How can a nanobody grip a surface that mixes oily side chains, exposed backbone and acidic groups? This site on a bacterial YciI family protein spans helices and strands, and covering its nonpolar parts means finding partners for the polar groups that lose their water. All structures and binding effects described here come from computer prediction, not laboratory measurement.

Target sequence: MRFLTMVKGSENAGQPPQSLMEAIGKLGEEATIAGVLVETGALGPSGLGARIRIGGGKLDVTDGAFGEGTELVGGYAVYEVESKEEALHWGRRFAQLHADHWPEWTGEVEIRQVVFRQ

Starting nanobody: QVQLQESGGGLVMTGGSLRLSCAVSGRTSSIQVYAWFRQAPGKEREFVSGMIVLDGNTYSADSVKDRFTISRDKTKNTVYLQMNSLKPEDTAVYYCAASEHYSYFAGFSRLFFDYWGQGTQVTVSS

Computed backbone of the complex, before any changes:
């Protein structure tokens, strides 16, 4: 089973602490050695992207920065695991590192199963 | 492709300073992360300091924080490691590394770097 894990936060939260980045690296290495971290990446700032909102039969295009107060996906990981419980185990460990090393930060880790069409 | 060449290693006294250079050539516009690693005899290669190109943020391992600083001269395509307050335990081969991919979930894990220099020896004497 594959799960897409996304980390979301404000673009203006500041730089993650170095102790957090070191801990994340160790967790990522462990997940890679265990064979569960199969794809991962980062997303650029919203200034390098675009958003198209759809409503009332109309399109609202934002080309570039999405504005302050917007919570955005900054990075993702795809975990190949045997259950949702296992995916949550890895996601909880990632989230806990933020609580431990960066307690002033507010954000979200969202975990979604990737489903295949047959 | 990308080639990395370290220089600036050598023998230095405890408490001294040294600046390592990493000349970067080839398709440098595709690089998203630069880092320095080091390897002492009989040990695994360990993270020292890293830089995320997109935002310019830098990070250092706890063992070297406040002593070592990574920097980059984009005009010269050169990455530096400034090493201050050197200790005998800093003795190692130092490697420059680069990746075309950055992931927050990978941090600075050595497993996520595809390009490596040949290394430069740093020896810190008592």
């Amino acid at each position: 089973m594959r799960f897409l894990t996304m980390v979301k936060g404000s673009e203006n939260a500041g730089q993650p602490p170095q102790s957090l980045m070191e801990a994340i690296g160790k967790l990522g290495e462990e997940a890679t050695i265990a064979g569960v971290l199969v794809e991962t990446g980062a997303l650029g700032p919203s200034g390098l992207g675009a958003r198209i909102r759809i409503g009332g039969g109309k399109l609202d295009v934002t080309d570039g920065a999405f504005g302050e107060g917007t919570e955005l996906v900054g990075g993702y990981a795809v975990y190949e695991v045997e259950s949702k419980e296992e995916a949550l185990h890895w996601g909880r460990r990632f989230a806990q590192l933020h609580a431990d090393h960066w307690p002033e930060w507010t954000g979200e880790v969202e975990i979604r199963q990737v489903v295949f069409r047959q | 492709q990308v080639q990395l060449q370290e220089s600036g290693g050598g023998l230095v006294m405890t408490g001294g300073s040294l600046r390592l250079s990493c000349a970067v050539s080839g398709r440098t516009s595709s690089i998203q992360v630069y880092a320095w690693f080091r390897q002492a005899p009989g040990k695994e290669r360990e993270f020292v300091s890293g830089m995320i190109v997109l935002d310019g943020n830098t990070y250092s391992a706890d063992s070297v924080k406040d002593r070592f600083t990574i920097s980059r001269d984009k005009t010269k395509n050169t990455v530096y490691l400034q090493m201050n307050s050197l200790k005998p335990e800093d003795t190692a081969v130092y490697y420059c590394a680069a990746s075309e991919h950055y992931s927050y979930f990978a941090g600075f894990s050595r497993l996520f770097f595809d390009y490596w220099g040949q290394g430069t020896q740093v020896t810190v004497s008592s």

Numbering is sequential along each chain, not by an antibody scheme. Substitutions are always in the binder, and each design is compared with its parent, the best so far.

How does Ile52Thr + Phe112Ala change binding? It erodes predicted binding. In CDR3, alanine loses the packing of Phe112 against target Thr40, while CDR2 position 52 has no lasting contact either way. The lost packing may matter, but the two substitutions cannot be separated.

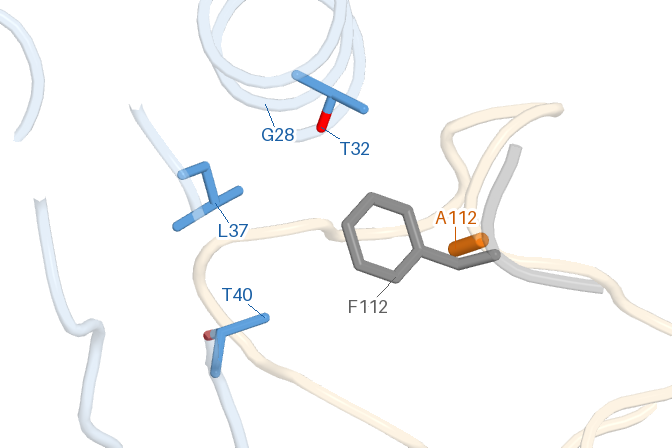
Phe112Ala, with the old side chain gray, the new one orange, and target residues including Leu37 and Thr40 blue. These views use one predicted model apiece and draw its polar contacts as dashes; the text goes by what most predictions agree on, which may be fewer bonds.

Would Tyr104Pro + Gly107Ala hold the target more firmly? No, about as firmly in the model, so the parent stays. Proline keeps target Val7 and reaches Ala42 and Gly75, but gives up tyrosine's wider packing and hydrogen bond to target His98. Binder Ala107 settles against target Met21 and Ile24, perhaps compensating.

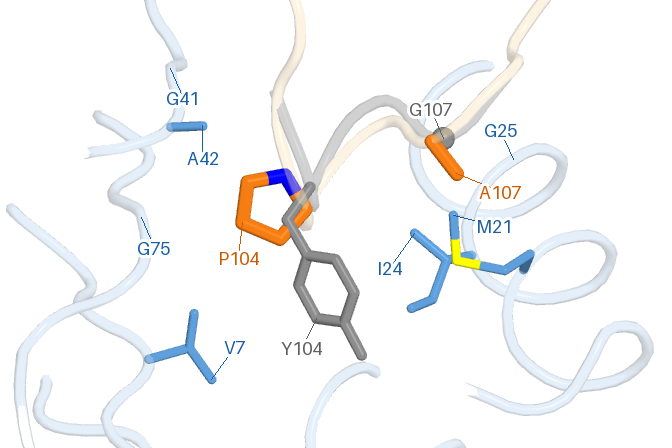
Tyr104Pro + Gly107Ala beside target Val7, Met21, Ile24 and Ala42.

Is Tyr102Trp + Phe105Leu + Leu111Phe bad news for binding? No, predicted binding rises, and this becomes the parent. Binder Trp102 keeps the backbone hydrogen bond to target Ala42 and adds packing against Met21, plausibly through its larger ring. Leu105 loses target Thr5 and Val7, while Phe111 meets the same helix residues as leucine did. This design alone cannot apportion the credit.

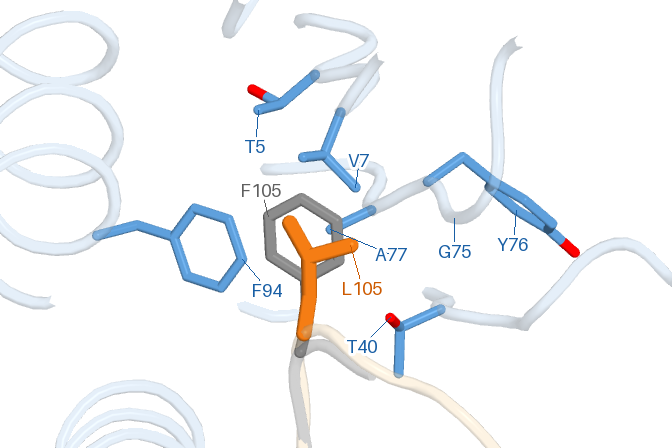
Phe105Leu among target Thr5, Val7, Tyr76 and Phe94.

What does Ala106Pro + Ser109Gly + Arg110Asn do to binding? It sharply weakens predicted binding, leaving no reliable placement. Asparagine cannot reproduce the salt bridge from binder Arg110 to target Glu29, and proline and glycine may alter the shape of CDR3.

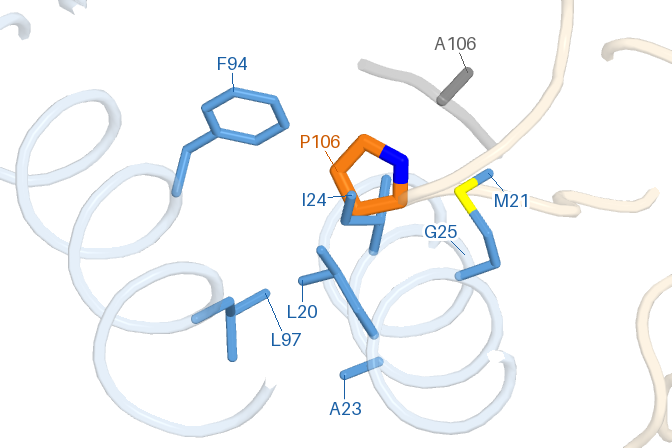
Ala106Pro, overlaid on the parent's pose, near target Met21, Ile24 and Gly25.

With Ser103His + Leu105Trp + Arg110Lys, would the grip be firmer? No, it is predicted to be far looser, with the binding geometry uncertain. Bulkier residues may crowd the target strands, where binder Ser103 meets Thr40 and Gly41 and binder Leu105 meets Gly75 through Ala77. Lysine preserves the charge but not arginine's hydrogen-bonding geometry.

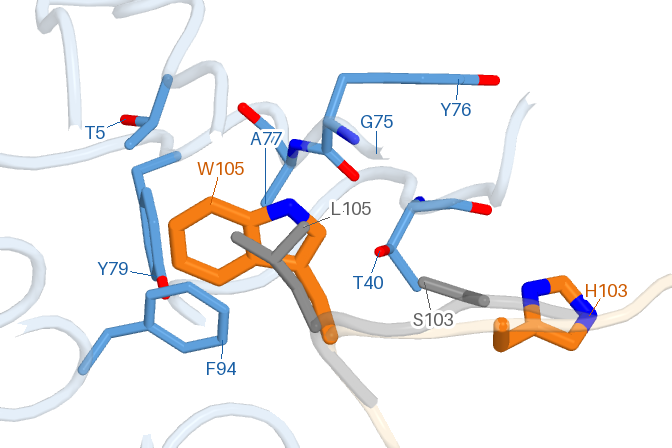
Ser103His + Leu105Trp with target Thr40, Tyr76 and Phe94.

Does Phe112Gln spell trouble? No, computed binding improves, and the substitution is carried forward. Phenylalanine rests against target Leu37 and Thr40, which glutamine only grazes, and binder Ser103 loses its hydrogen bond to target Gly41. These contacts do not explain the gain.

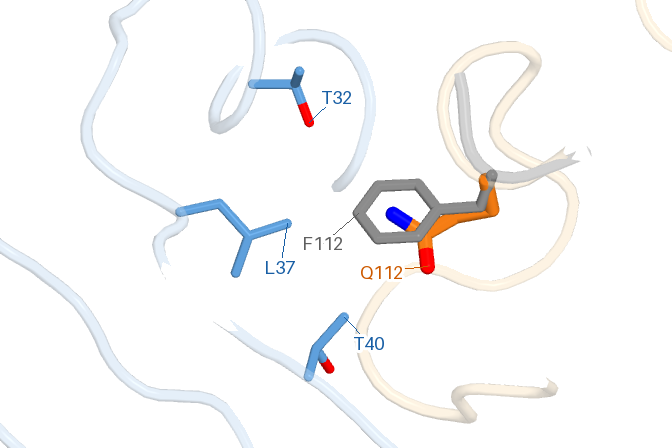
Phe112Gln beside target Thr32, Leu37 and Thr40.

How does Ser99Ala + Ser103Gly affect binding? It boosts predicted binding, and both substitutions join the parent. Position 99 makes no stable target contact, and glycine gives up serine's hydrogen bond to target Thr40. However, binder Leu54 now reaches target Leu48, and binder Leu105 reaches target Thr5. Removing a side chain may let the loops seat better.

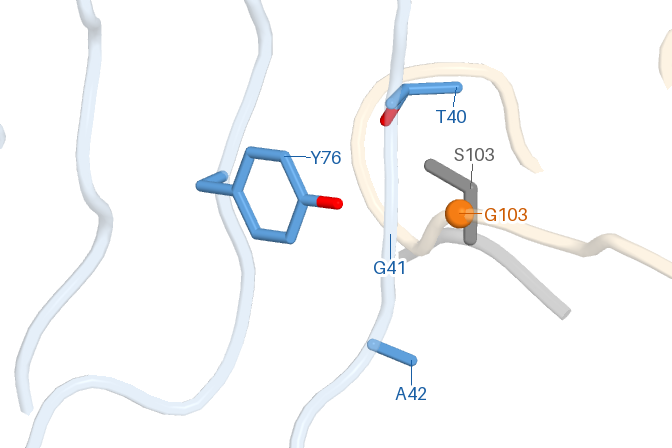
Ser103Gly beside target Thr40, Gly41 and Ala42.

Would Tyr104Glu + Phe111Leu make the binder hold tighter? No, the modelled hold is far weaker, with no dependable arrangement. Leu111 is tolerated in the starting design, so suspicion falls on glutamate, which would bring a charge among target Val7, Met21, Ile24 and Phe94.

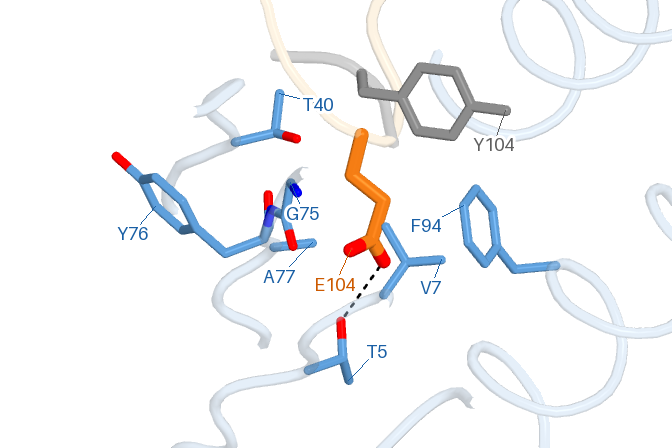
Tyr104Glu with target Val7, Tyr76 and Phe94.

Is Tyr104Asn + Gly107Leu + Arg110Tyr bad news? Yes, predicted binding suffers greatly, and no trustworthy complex emerges. Possible causes include losing the ring at 104, losing the charge that pairs with target Glu29, and forcing leucine where glycine skims target Met21, Ile24 and Gly25.

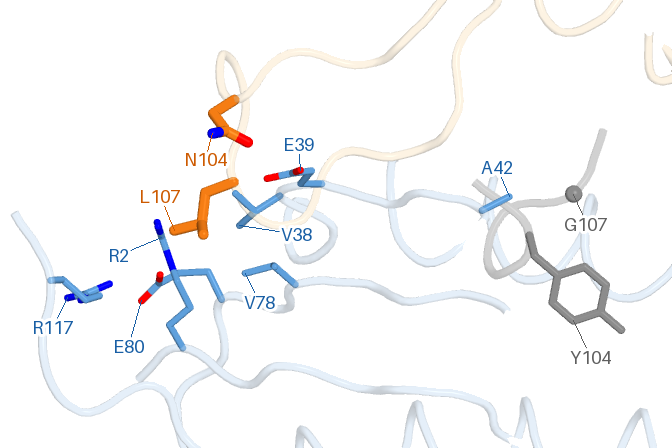
Tyr104Asn + Gly107Leu, overlaid on the parent's pose, with target Val38, Glu39 and Ala42.

What is the effect of Asn57Tyr + Gly103Ser? It lowers expected binding. In CDR2, tyrosine keeps target Gln15 and adds Gly14. Serine recovers its hydrogen bond to target Thr40, yet the contacts with target Leu48 and Thr5 disappear again. This reversal suggests that the fit allowed by glycine outweighs that bond, although Tyr57 may contribute.

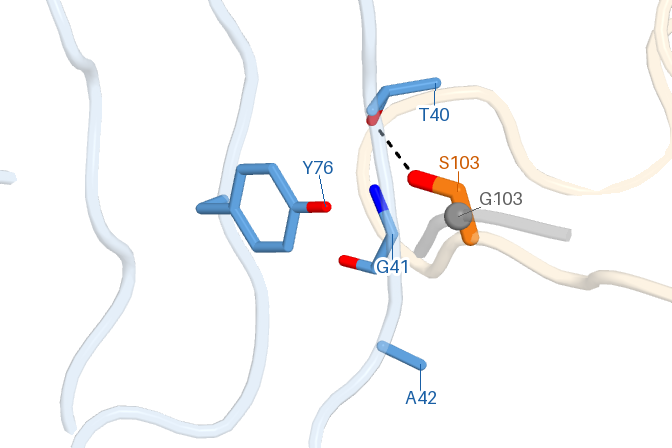
Gly103Ser beside target Thr40, Gly41 and Ala42.

Would Leu105His give a firmer hold? No, the predicted hold is about the same, and leucine stays. Histidine retains target Tyr76, Ala77 and Phe94, trades Thr5 and Gly75 for Val7, and hydrogen-bonds to the Tyr76 backbone, while its own backbone bonds to target Thr40. The new bonds may merely repay the cost of burying a polar ring.

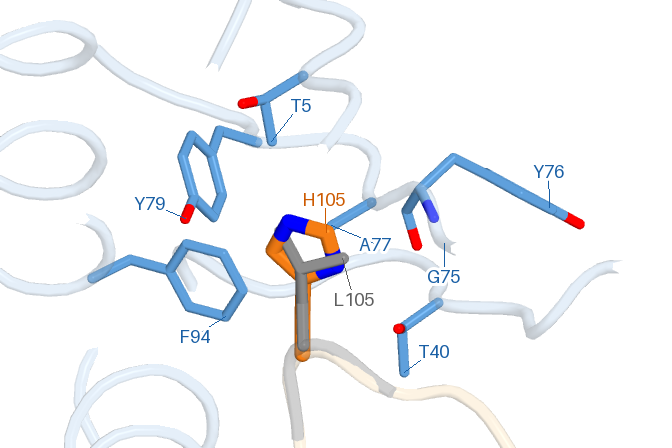
Leu105His among target Thr40, Tyr76, Ala77 and Phe94.

Does Thr58Glu + Gly103Arg + Leu105Arg hurt binding? Yes, computed binding falls steeply, and the binder has no clear placement. Position 58 meets target Gln15 through its backbone, so the arginines seem likelier causes: one replaces glycine beside a strand, and the other brings charge toward target Ala77 and Phe94.

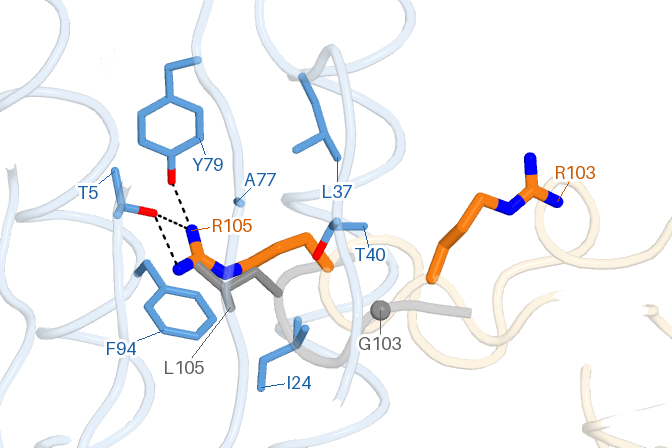
Gly103Arg + Leu105Arg with target Thr40, Ala77 and Phe94.

How does binding respond to Gly107Leu + Ser109His + Phe111Ile? It drops sharply in the prediction, without a credible bound structure. In the parent, these positions follow the target helix from Met21 to Ile33. Enlarging the two small residues may push that helix away, while branched isoleucine may fit differently from phenylalanine.

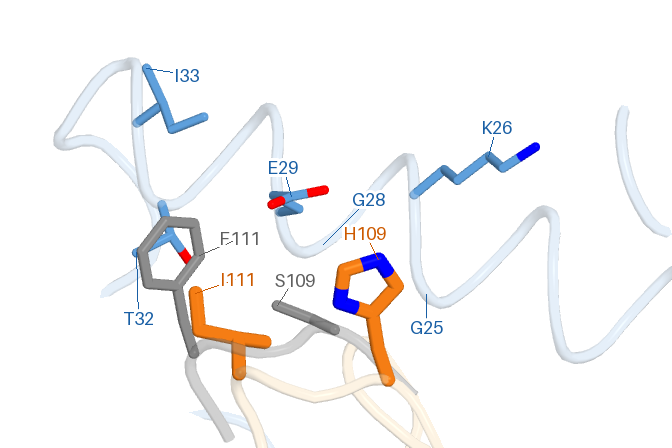
Ser109His + Phe111Ile with target Gly25, Glu29, Thr32 and Ile33.

Given Leu105Phe, would the binder hold more firmly? No, the model has it holding about as before, so leucine remains. The ring adds target Met6 and Val7, and the loop's backbone gains hydrogen bonds to target Thr40 and Gly41. Extra contacts evidently need not improve a design.

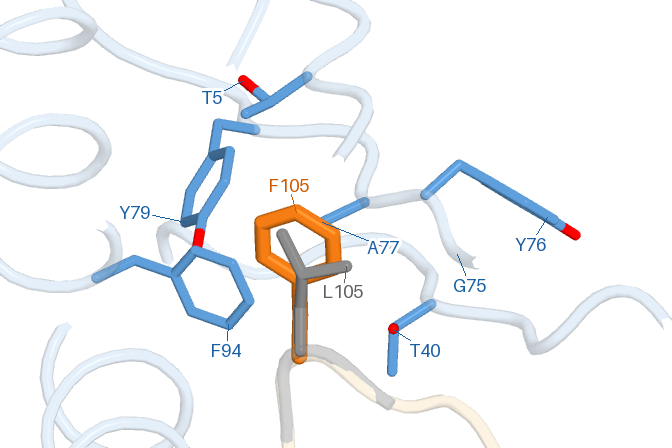
Leu105Phe among target Thr5, Thr40, Tyr76 and Phe94.

Is Trp102Tyr + Gly103Val + Leu105Tyr bad news for binding? Yes, predicted binding suffers badly. Valine presses against target Thr40 and Gly41, position 102 loses its backbone hydrogen bond to target Ala42, and binder Leu54 leaves target Leu48. Binder Tyr105 keeps most of leucine's partners. Valine may wedge the loop off the strand, though its effect is not isolated.

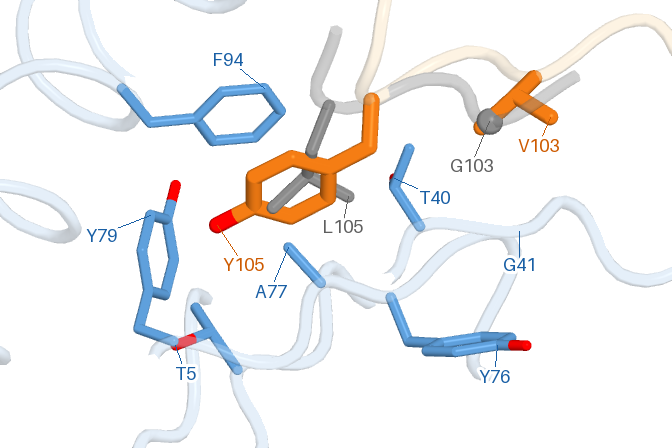
Gly103Val + Leu105Tyr beside target Thr40, Gly41 and Tyr76.

How does Trp102Tyr + Leu105Phe change binding? It erodes modelled binding. Phe105 again packs broadly, and since that substitution alone is roughly neutral, the loss points to position 102. Tyrosine keeps the backbone bond to target Ala42 but misses Met21, suggesting that tryptophan's reach matters.

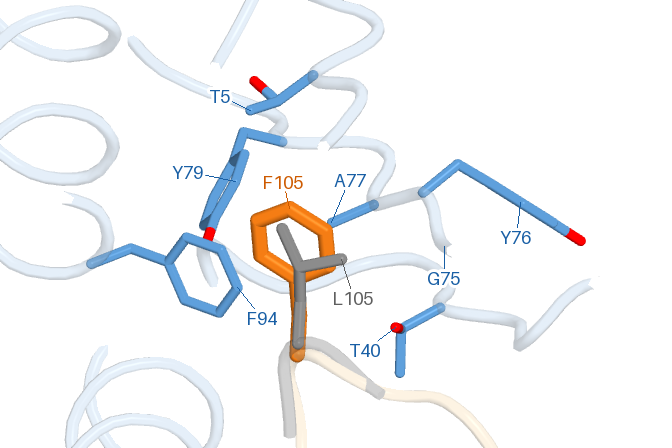
Leu105Phe with target Thr5, Ala77, Tyr79 and Phe94.

The best design carries Ser99Ala + Tyr102Trp + Ser103Gly + Phe105Leu + Leu111Phe + Phe112Gln. It is predicted to bind far better than the start, with a confidently modelled interface.

Its sequence: QVQLQESGGGLVMTGGSLRLSCAVSGRTSSIQVYAWFRQAPGKEREFVSGMIVLDGNTYSADSVKDRFTISRDKTKNTVYLQMNSLKPEDTAVYYCAAAEHWGYLAGFSRFQFDYWGQGTQVTVSS

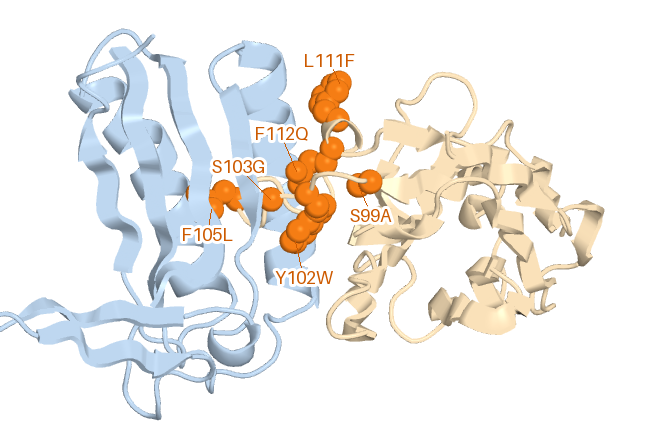
The final complex, with the target pale blue, the binder pale orange and the substituted side chains as orange spheres.

What, then, does this target want? The predictions favor an interface carried by CDR3, supported by binder residues 57 to 59 around target Gln15. They favor tryptophan at 102, spanning target Met21 and Ala42, followed by glycine at 103. Binder Tyr104 fills a largely nonpolar pocket and bonds to target His98, although proline is tolerated alongside Ala107. Leucine, phenylalanine and histidine serve similarly at 105. Binder Arg110 pairs with target Glu29, binder Phe111 covers target Thr32 and Ile33, and glutamine beats phenylalanine at 112.

The predictions argue against charge at 104 or 105, bulk at 103 or 107, and replacing Arg110, though each warning rests on designs with several substitutions.